# Designing a nanobody against an ACB domain

A tyrosine stands out on the helical face of this target, in the company of other aromatic side chains and several lysines. The target is an ACB (acyl-CoA-binding) domain-containing protein from Eumetazoa, and the binder is a nanobody. All structures and binding outcomes described here come from computation, and none has been measured.

Target sequence: MEEEFKSAVDKINNLASKPSNEDLLEIYGLYKQATVGDCNTDRPGFFDQKNRAKWDSWNSKKGMSTEEAKQAYIKKANSL

Starting nanobody: EVQLVESGGGLVQAGGSLRLSCVASGIPLIINALAWYRQPPGNERDWVATIEDDDTDYADSVKGRFTVSRDNAKNTLYLQMNSLEPEDTATYYCWDKDSDIWGQGTLVTVSS

Structure prediction before any mutation:
């Protein structure tokens, strides 16, 4: 599991074409849920829209176990 | 484990060029915001440049001379430093904003 997850993280950096912003945000949220767990920071300020979107993706994964998040990350990365 | 490792520092004459590398492990470079900072001897760590997606930003003191880039296939962040000045002497660090991970730094010395 840990090796497959780390491999998936490094693999998406080497994709032939850039994923959509929606796919990148999903990947970010799953990455943070898998490595940190439930979102534990305050939502970024209104004028920081890019970080707000990243935070929203992470916060939306609240309740997912780190193992579930790693499996979801691997599945998503492989679909890209 | 998540890791950033800088390399490419050294001694260079004023007016010269140097390219720094930061090799990332376990970091999704394609989405994370990454930055270069530098710490001149006896001073605080100063921001140099940031790259997020294809967006780049630079401190005024380095604009037009430094270029930040990344090679996702090699998991590597670069800082191309041109027209170096003695004031650019510092230990240079890469930083991943989204994981708050720092590299150990690489020393750049610019002699006059």

Residues are numbered sequentially along each chain, without an antibody numbering scheme. Replacements are always in the binder, and each candidate is built from, and compared with, the best design so far. At the outset that is the starting nanobody, which the model cannot place reliably on the target.

## 1. G26Y, I27W, L29R, K97N

This candidate puts two aromatics and an arginine into CDR1 and removes a positive charge from CDR3. The old residues have no known contacts. It comes out behind in the prediction and is dropped. Its position is also uncertain, so contacts offer no explanation.

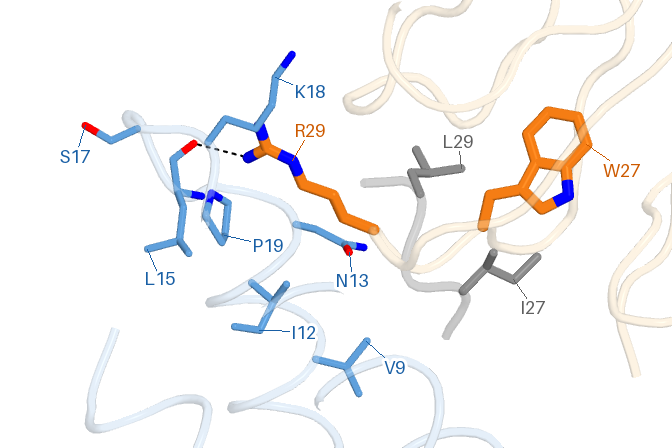
Close-up of L29R and I27W near target V9, I12, N13 and K18, with old side chains in gray, new ones in orange and target residues in blue. These views use one predicted model apiece and draw its polar contacts as dashes; only those that persist from model to model count as bonds in the text.

## 2. I31T

In CDR1, an isoleucine with no established partner becomes threonine, which is similarly branched but smaller and more polar. By the model, the candidate is less likely to bind. Threonine alone does not settle the nanobody on the target, and the starting design stays.

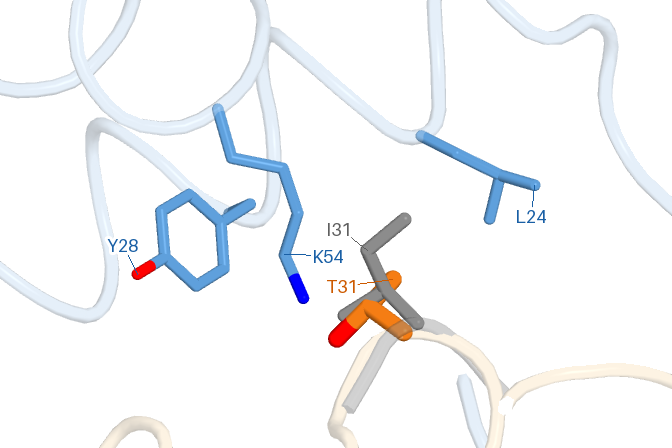
Close-up of I31T with target L24, Y28 and K54.

## 3. L29F, L34M, E52D, D54E

Two CDR1 leucines become other hydrophobic residues, and two CDR2 acids trade lengths. None has known contacts. The prediction is essentially unchanged, and the replacements are not kept. The placement remains too uncertain to show what any of them does.

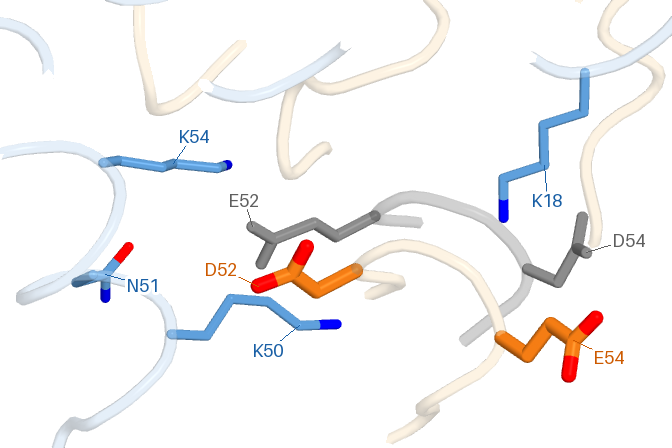
Close-up of E52D and D54E with target K18, K50, N51 and K54.

## 4. G26T, I31T, E52D, S99L

Two threonines enter CDR1, a CDR2 acid shortens, and CDR3 gains a leucine, all at positions without established contacts. The candidate comes out ahead in the prediction and becomes the best design so far.

The nanobody now has a defined position. Its T26 rests against target F5 and makes a backbone hydrogen bond to target Y31. Binder T31 lies against target L24 and Y28, with a backbone hydrogen bond to target K54. Binder D52 forms a salt bridge with target K50, and binder L99 leans on target Y31. Covering hydrophobic surface while pairing a charge plausibly helps, but no single replacement can be credited: I31T and E52D have both appeared before without a gain.

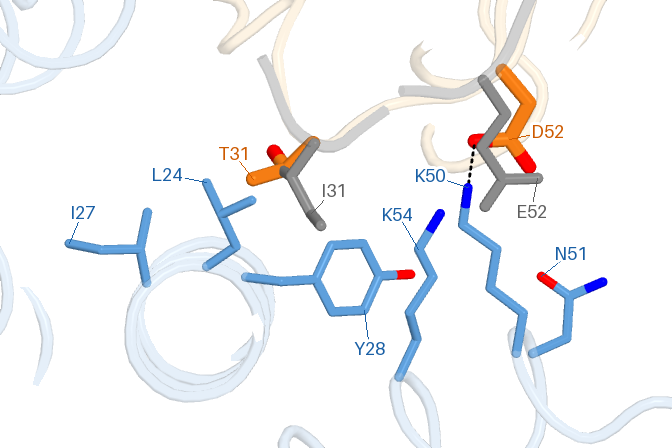
Close-up of I31T and E52D with target L24, Y28, K50 and K54.

## 5. K97R

The CDR3 lysine, which only grazes target N51, becomes arginine. The two designs are about level in the prediction, so lysine stays. Arginine hydrogen-bonds to target N51 but brings its positive charge close to target K54, and these effects may cancel.

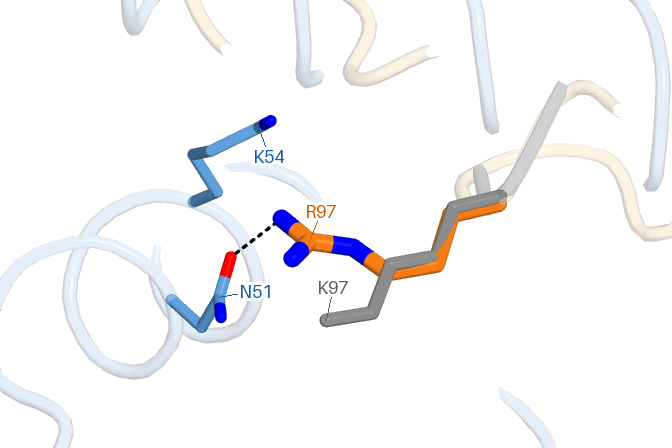
Close-up of K97R with target N51 and K54.

## 6. P28V, N32Y, D53W, L99F

In the binder, P28 sits against target V9 and Y31, N32 brushes target Y28 and K54, D53 pairs with target K18, and L99 touches target Y31. With all four replaced, the candidate is predicted to bind more weakly and is set aside. Its placement becomes uncertain. Losing the salt bridge or adding three bulky rings could be responsible, but the effects cannot be separated.

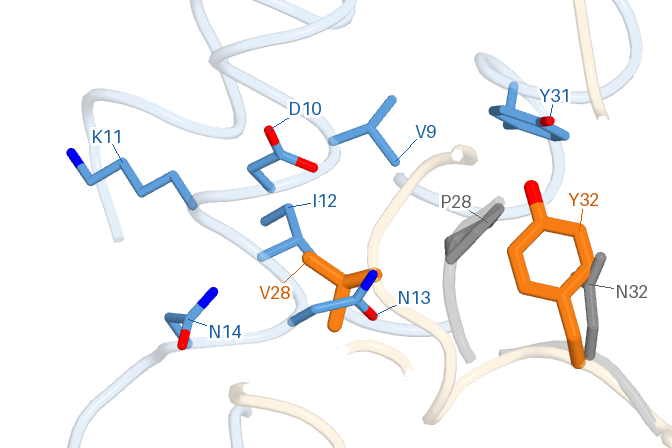
Close-up of P28V and N32Y, laid onto the earlier design's pose, with target V9, I12, N13 and Y31.

## 7. P28Q

The CDR1 proline that meets target V9 and Y31 becomes a longer, polar glutamine. This candidate falls far behind in the prediction and is not kept. The model finds no dependable position for it. Proline restricts the backbone, and the loop in this design may rely on that support.

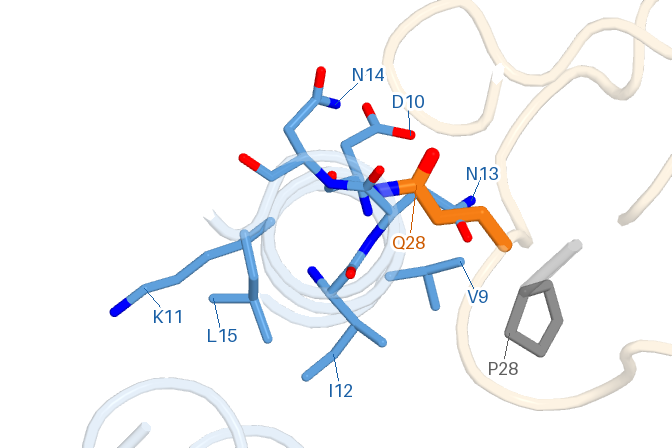
Close-up of P28Q, laid onto the earlier design's pose, with target V9, I12 and N13.

## 8. P28Q, I30V, D55N, L99R

The same proline replacement comes with three others. Binder I30 touches target L24 and makes a backbone hydrogen bond to target N13, binder D55 skims target K50, and binder L99 rests on target Y31. The model rates the candidate much less likely to bind and cannot place it securely. Since P28Q alone already gives a large loss in this design, little can be learned about the other three.

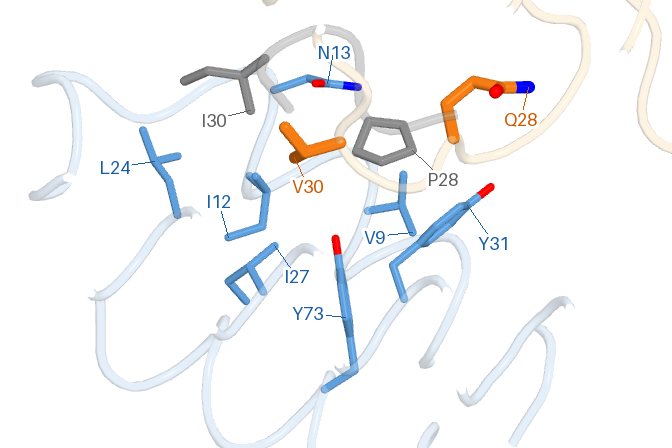
Close-up of P28Q and I30V, laid onto the earlier design's pose, with target V9, I12, L24 and Y31.

## 9. P28R

Arginine takes over from the proline beside target V9 and Y31. Predicted binding is far weaker, and proline stays. No reliable arrangement emerges. Besides freeing the backbone, the replacement puts a charge next to a largely hydrophobic patch, which may be costly.

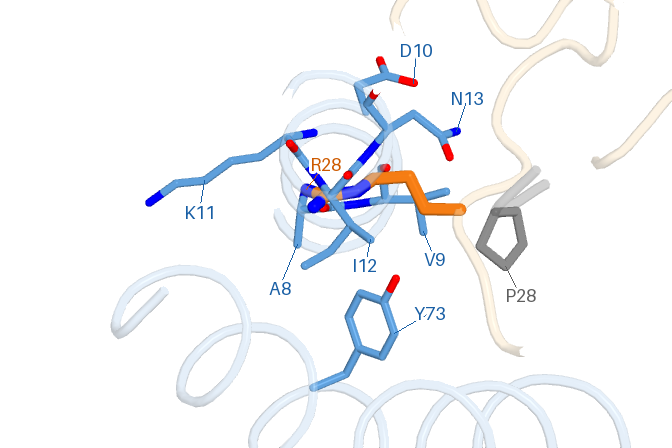
Close-up of P28R, laid onto the earlier design's pose, with target V9, I12 and Y73.

## 10. D52S

The CDR2 aspartate that forms a salt bridge with target K50 becomes a neutral serine. The candidate lands far behind in the prediction, without a settled position, and is dropped. Serine cannot balance a lysine's charge, which suggests that this ion pair helps hold the nanobody in place.

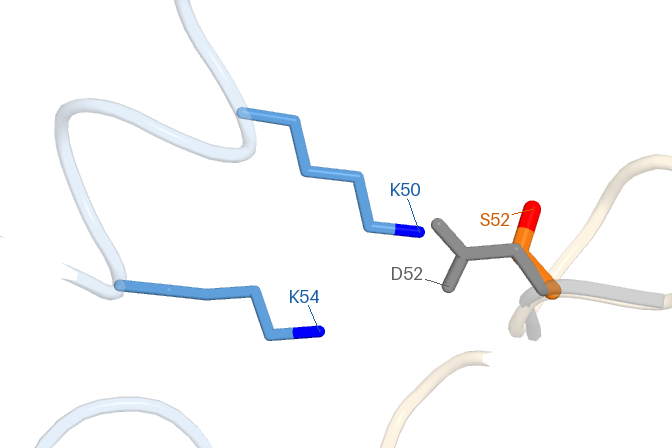
Close-up of D52S, laid onto the earlier design's pose, with target K50 and K54.

## 11. A33Y

A CDR1 alanine in slight contact with target K54 grows into a tyrosine. By the model, binding becomes much less likely, so alanine is retained. The placement is again uncertain, possibly because the ring has no room here.

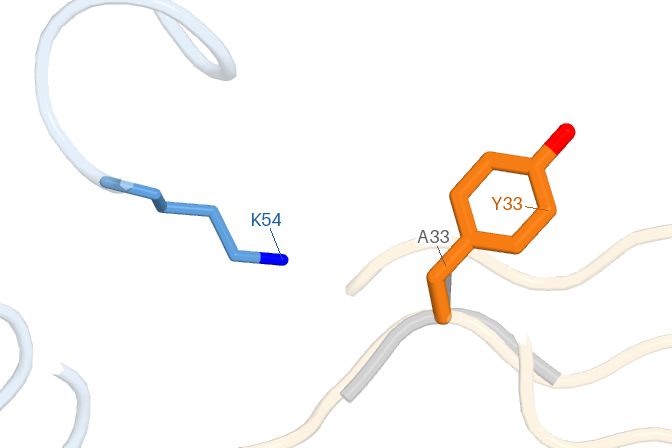
Close-up of A33Y, laid onto the earlier design's pose, with target K54.

## 12. I30N

Binder I30, whose side chain meets target L24 and whose backbone bonds to target N13, becomes asparagine. The candidate is predicted to bind much more weakly and is discarded. It has no trustworthy pose, and a polar amide is probably a poor partner for the target's leucine.

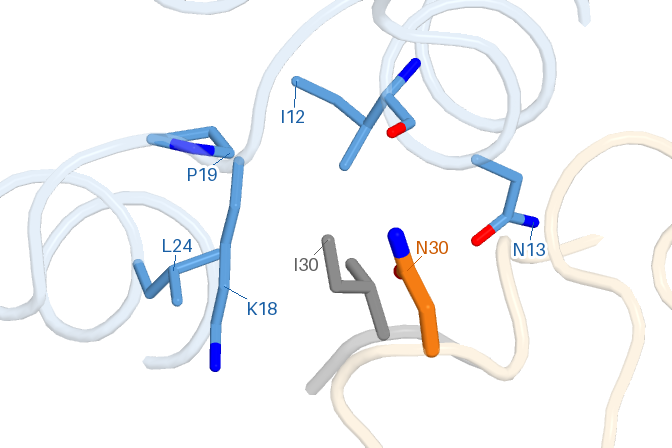
Close-up of I30N, laid onto the earlier design's pose, with target I12, N13 and L24.

## 13. T31S

Binder T31 lies against target L24 and Y28 and bonds to target K54 through its backbone. Serine keeps its hydroxyl but lacks its methyl group. The prediction puts this candidate far behind, and threonine stays. The model no longer places the nanobody reliably. The methyl may fill a small hydrophobic space, although the earlier preference for isoleucine in the starting design shows that threonine's value depends on its surroundings.

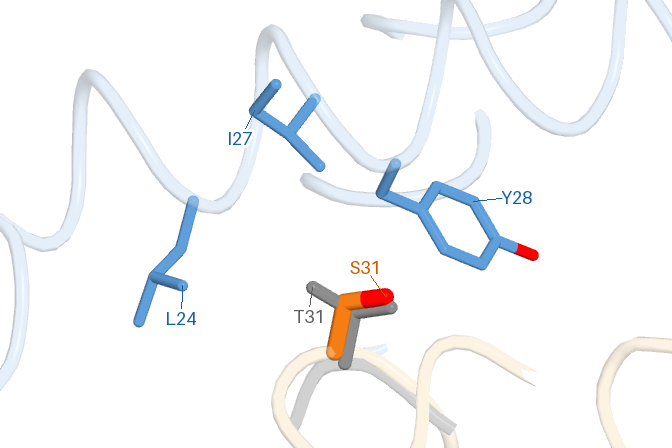
Close-up of T31S with target L24, I27 and Y28.

## 14. N32H

The CDR1 asparagine that lightly touches target Y28 and K54 becomes histidine. This candidate comes out far ahead in the prediction and is now the best design so far.

Binder H32 nestles against target Y28 and Y31, while the backbone hydrogen bond from binder I30 to target N13 is lost. A compact, flat ring likely fits the two tyrosines better than the amide does. Not every ring need help: tyrosine at this position was part of candidate 6, which lost ground, though with three other replacements.

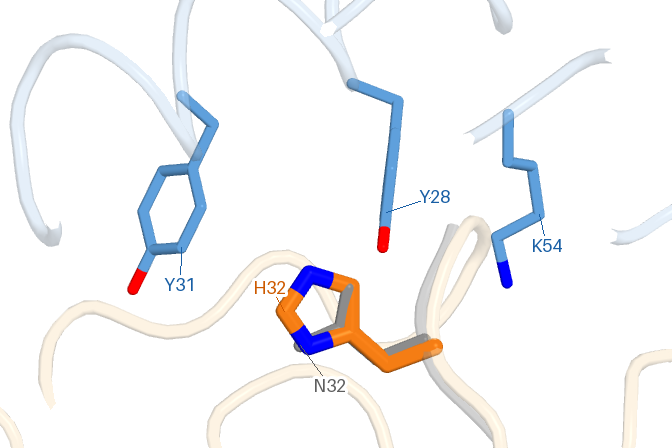
Close-up of N32H with target Y28, Y31 and K54.

## 15. P28Q

With binder H32 in place, the proline against target V9 and Y31 is again replaced by glutamine. The candidate is predicted to bind more tightly and takes over as the best design so far.

Binder Q28 reaches in among target I12, I27, Y31 and Y73, and hydrogen-bonds to Y73. Binder L29 now touches target N13, and binder I30 regains its backbone bond to that residue. The only difference from candidate 7, where this replacement causes a large predicted loss, is H32. The histidine may anchor the loop well enough to make proline dispensable, letting glutamine reach a polar partner within the hydrophobic patch.

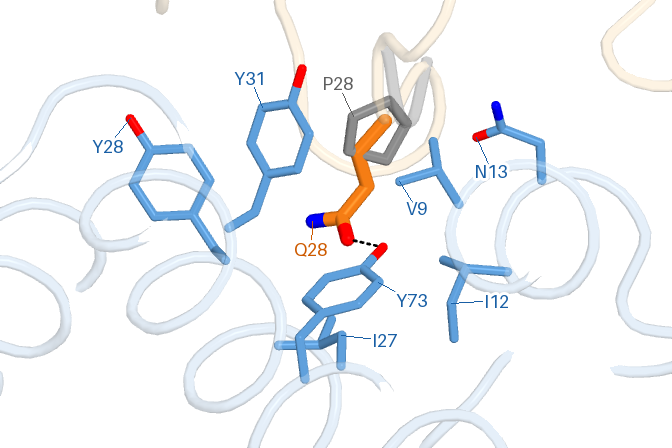
Close-up of P28Q with target I12, N13, I27, Y31 and Y73.

## 16. I27T

Binder I27, which hydrogen-bonds to target N13 through its backbone, becomes threonine. The model finds the candidate far less likely to bind, and isoleucine stays. Threonine keeps the same backbone bond, so the contacts do not explain the loss.

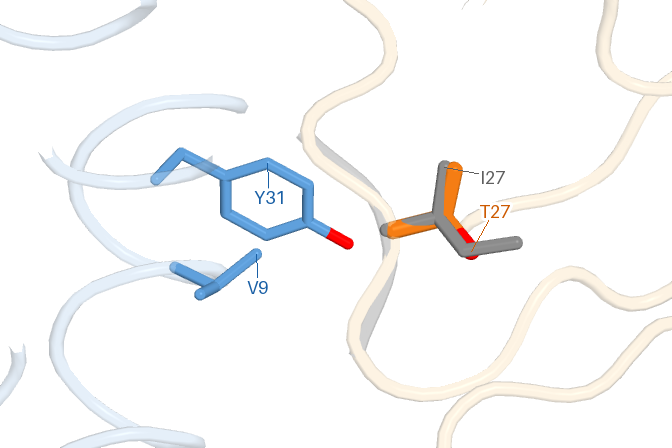
Close-up of I27T with target V9 and Y31.

## 17. I27Y

The same isoleucine, with its backbone bond to target N13, becomes tyrosine. This candidate trails far behind in the prediction and is not kept. Its position on the target is uncertain. With both a smaller and a larger side chain faring poorly, isoleucine may be supporting the shape of the loop.

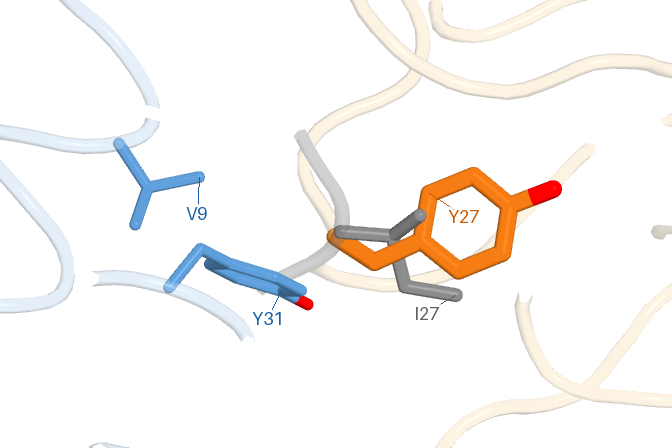
Close-up of I27Y with target V9 and Y31.

## The resulting design

The best design overall is candidate 15, carrying G26T, P28Q, I31T, N32H, E52D and S99L. It is far ahead of the starting nanobody in the prediction, and its interface is modelled with confidence.

Final sequence: EVQLVESGGGLVQAGGSLRLSCVASTIQLITHALAWYRQPPGNERDWVATIDDDDTDYADSVKGRFTVSRDNAKNTLYLQMNSLEPEDTATYYCWDKDLDIWGQGTLVTVSS

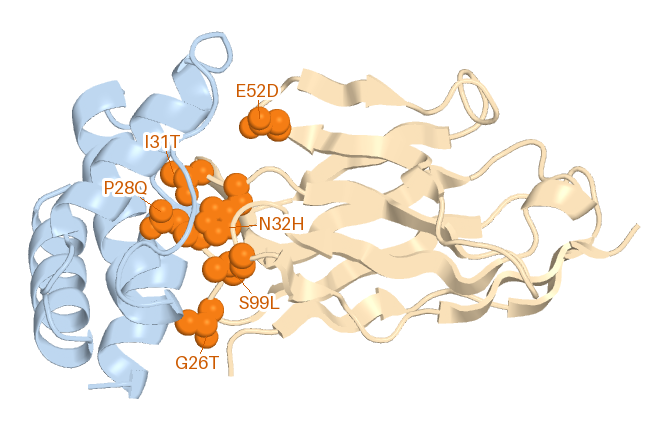
The whole final complex, with the target in pale blue, the binder in pale orange and side chains that differ from the start as orange spheres.

## What this target wants from a binder

The predictions favor a CDR1 fitted closely to the target's aromatic and aliphatic patch. In the binder, that means a compact ring, H32, against target Y28 and Y31, a small branched T31 against target L24 and Y28, and a hydrophobic I30 against target I12 and L24. Glutamine at binder position 28 reaches target Y73, but is favored only once H32 is present. Binder T26 and L99 cover target F5 and Y31 respectively, though neither is tested alone. The CDR1 backbone and framework N75 hydrogen-bond to target N13.

The target's lysines are met by binder acids: D52 pairs with K50, D53 with K18, and D98 with K54. Only the first is tested on its own.

The predictions argue against removing the binder's charge at 52, making position 30 polar, trimming 31 to serine, or placing tyrosine at 33. They also disfavor threonine or tyrosine in place of binder I27, and arginine at 28, which is tried only before H32 is introduced.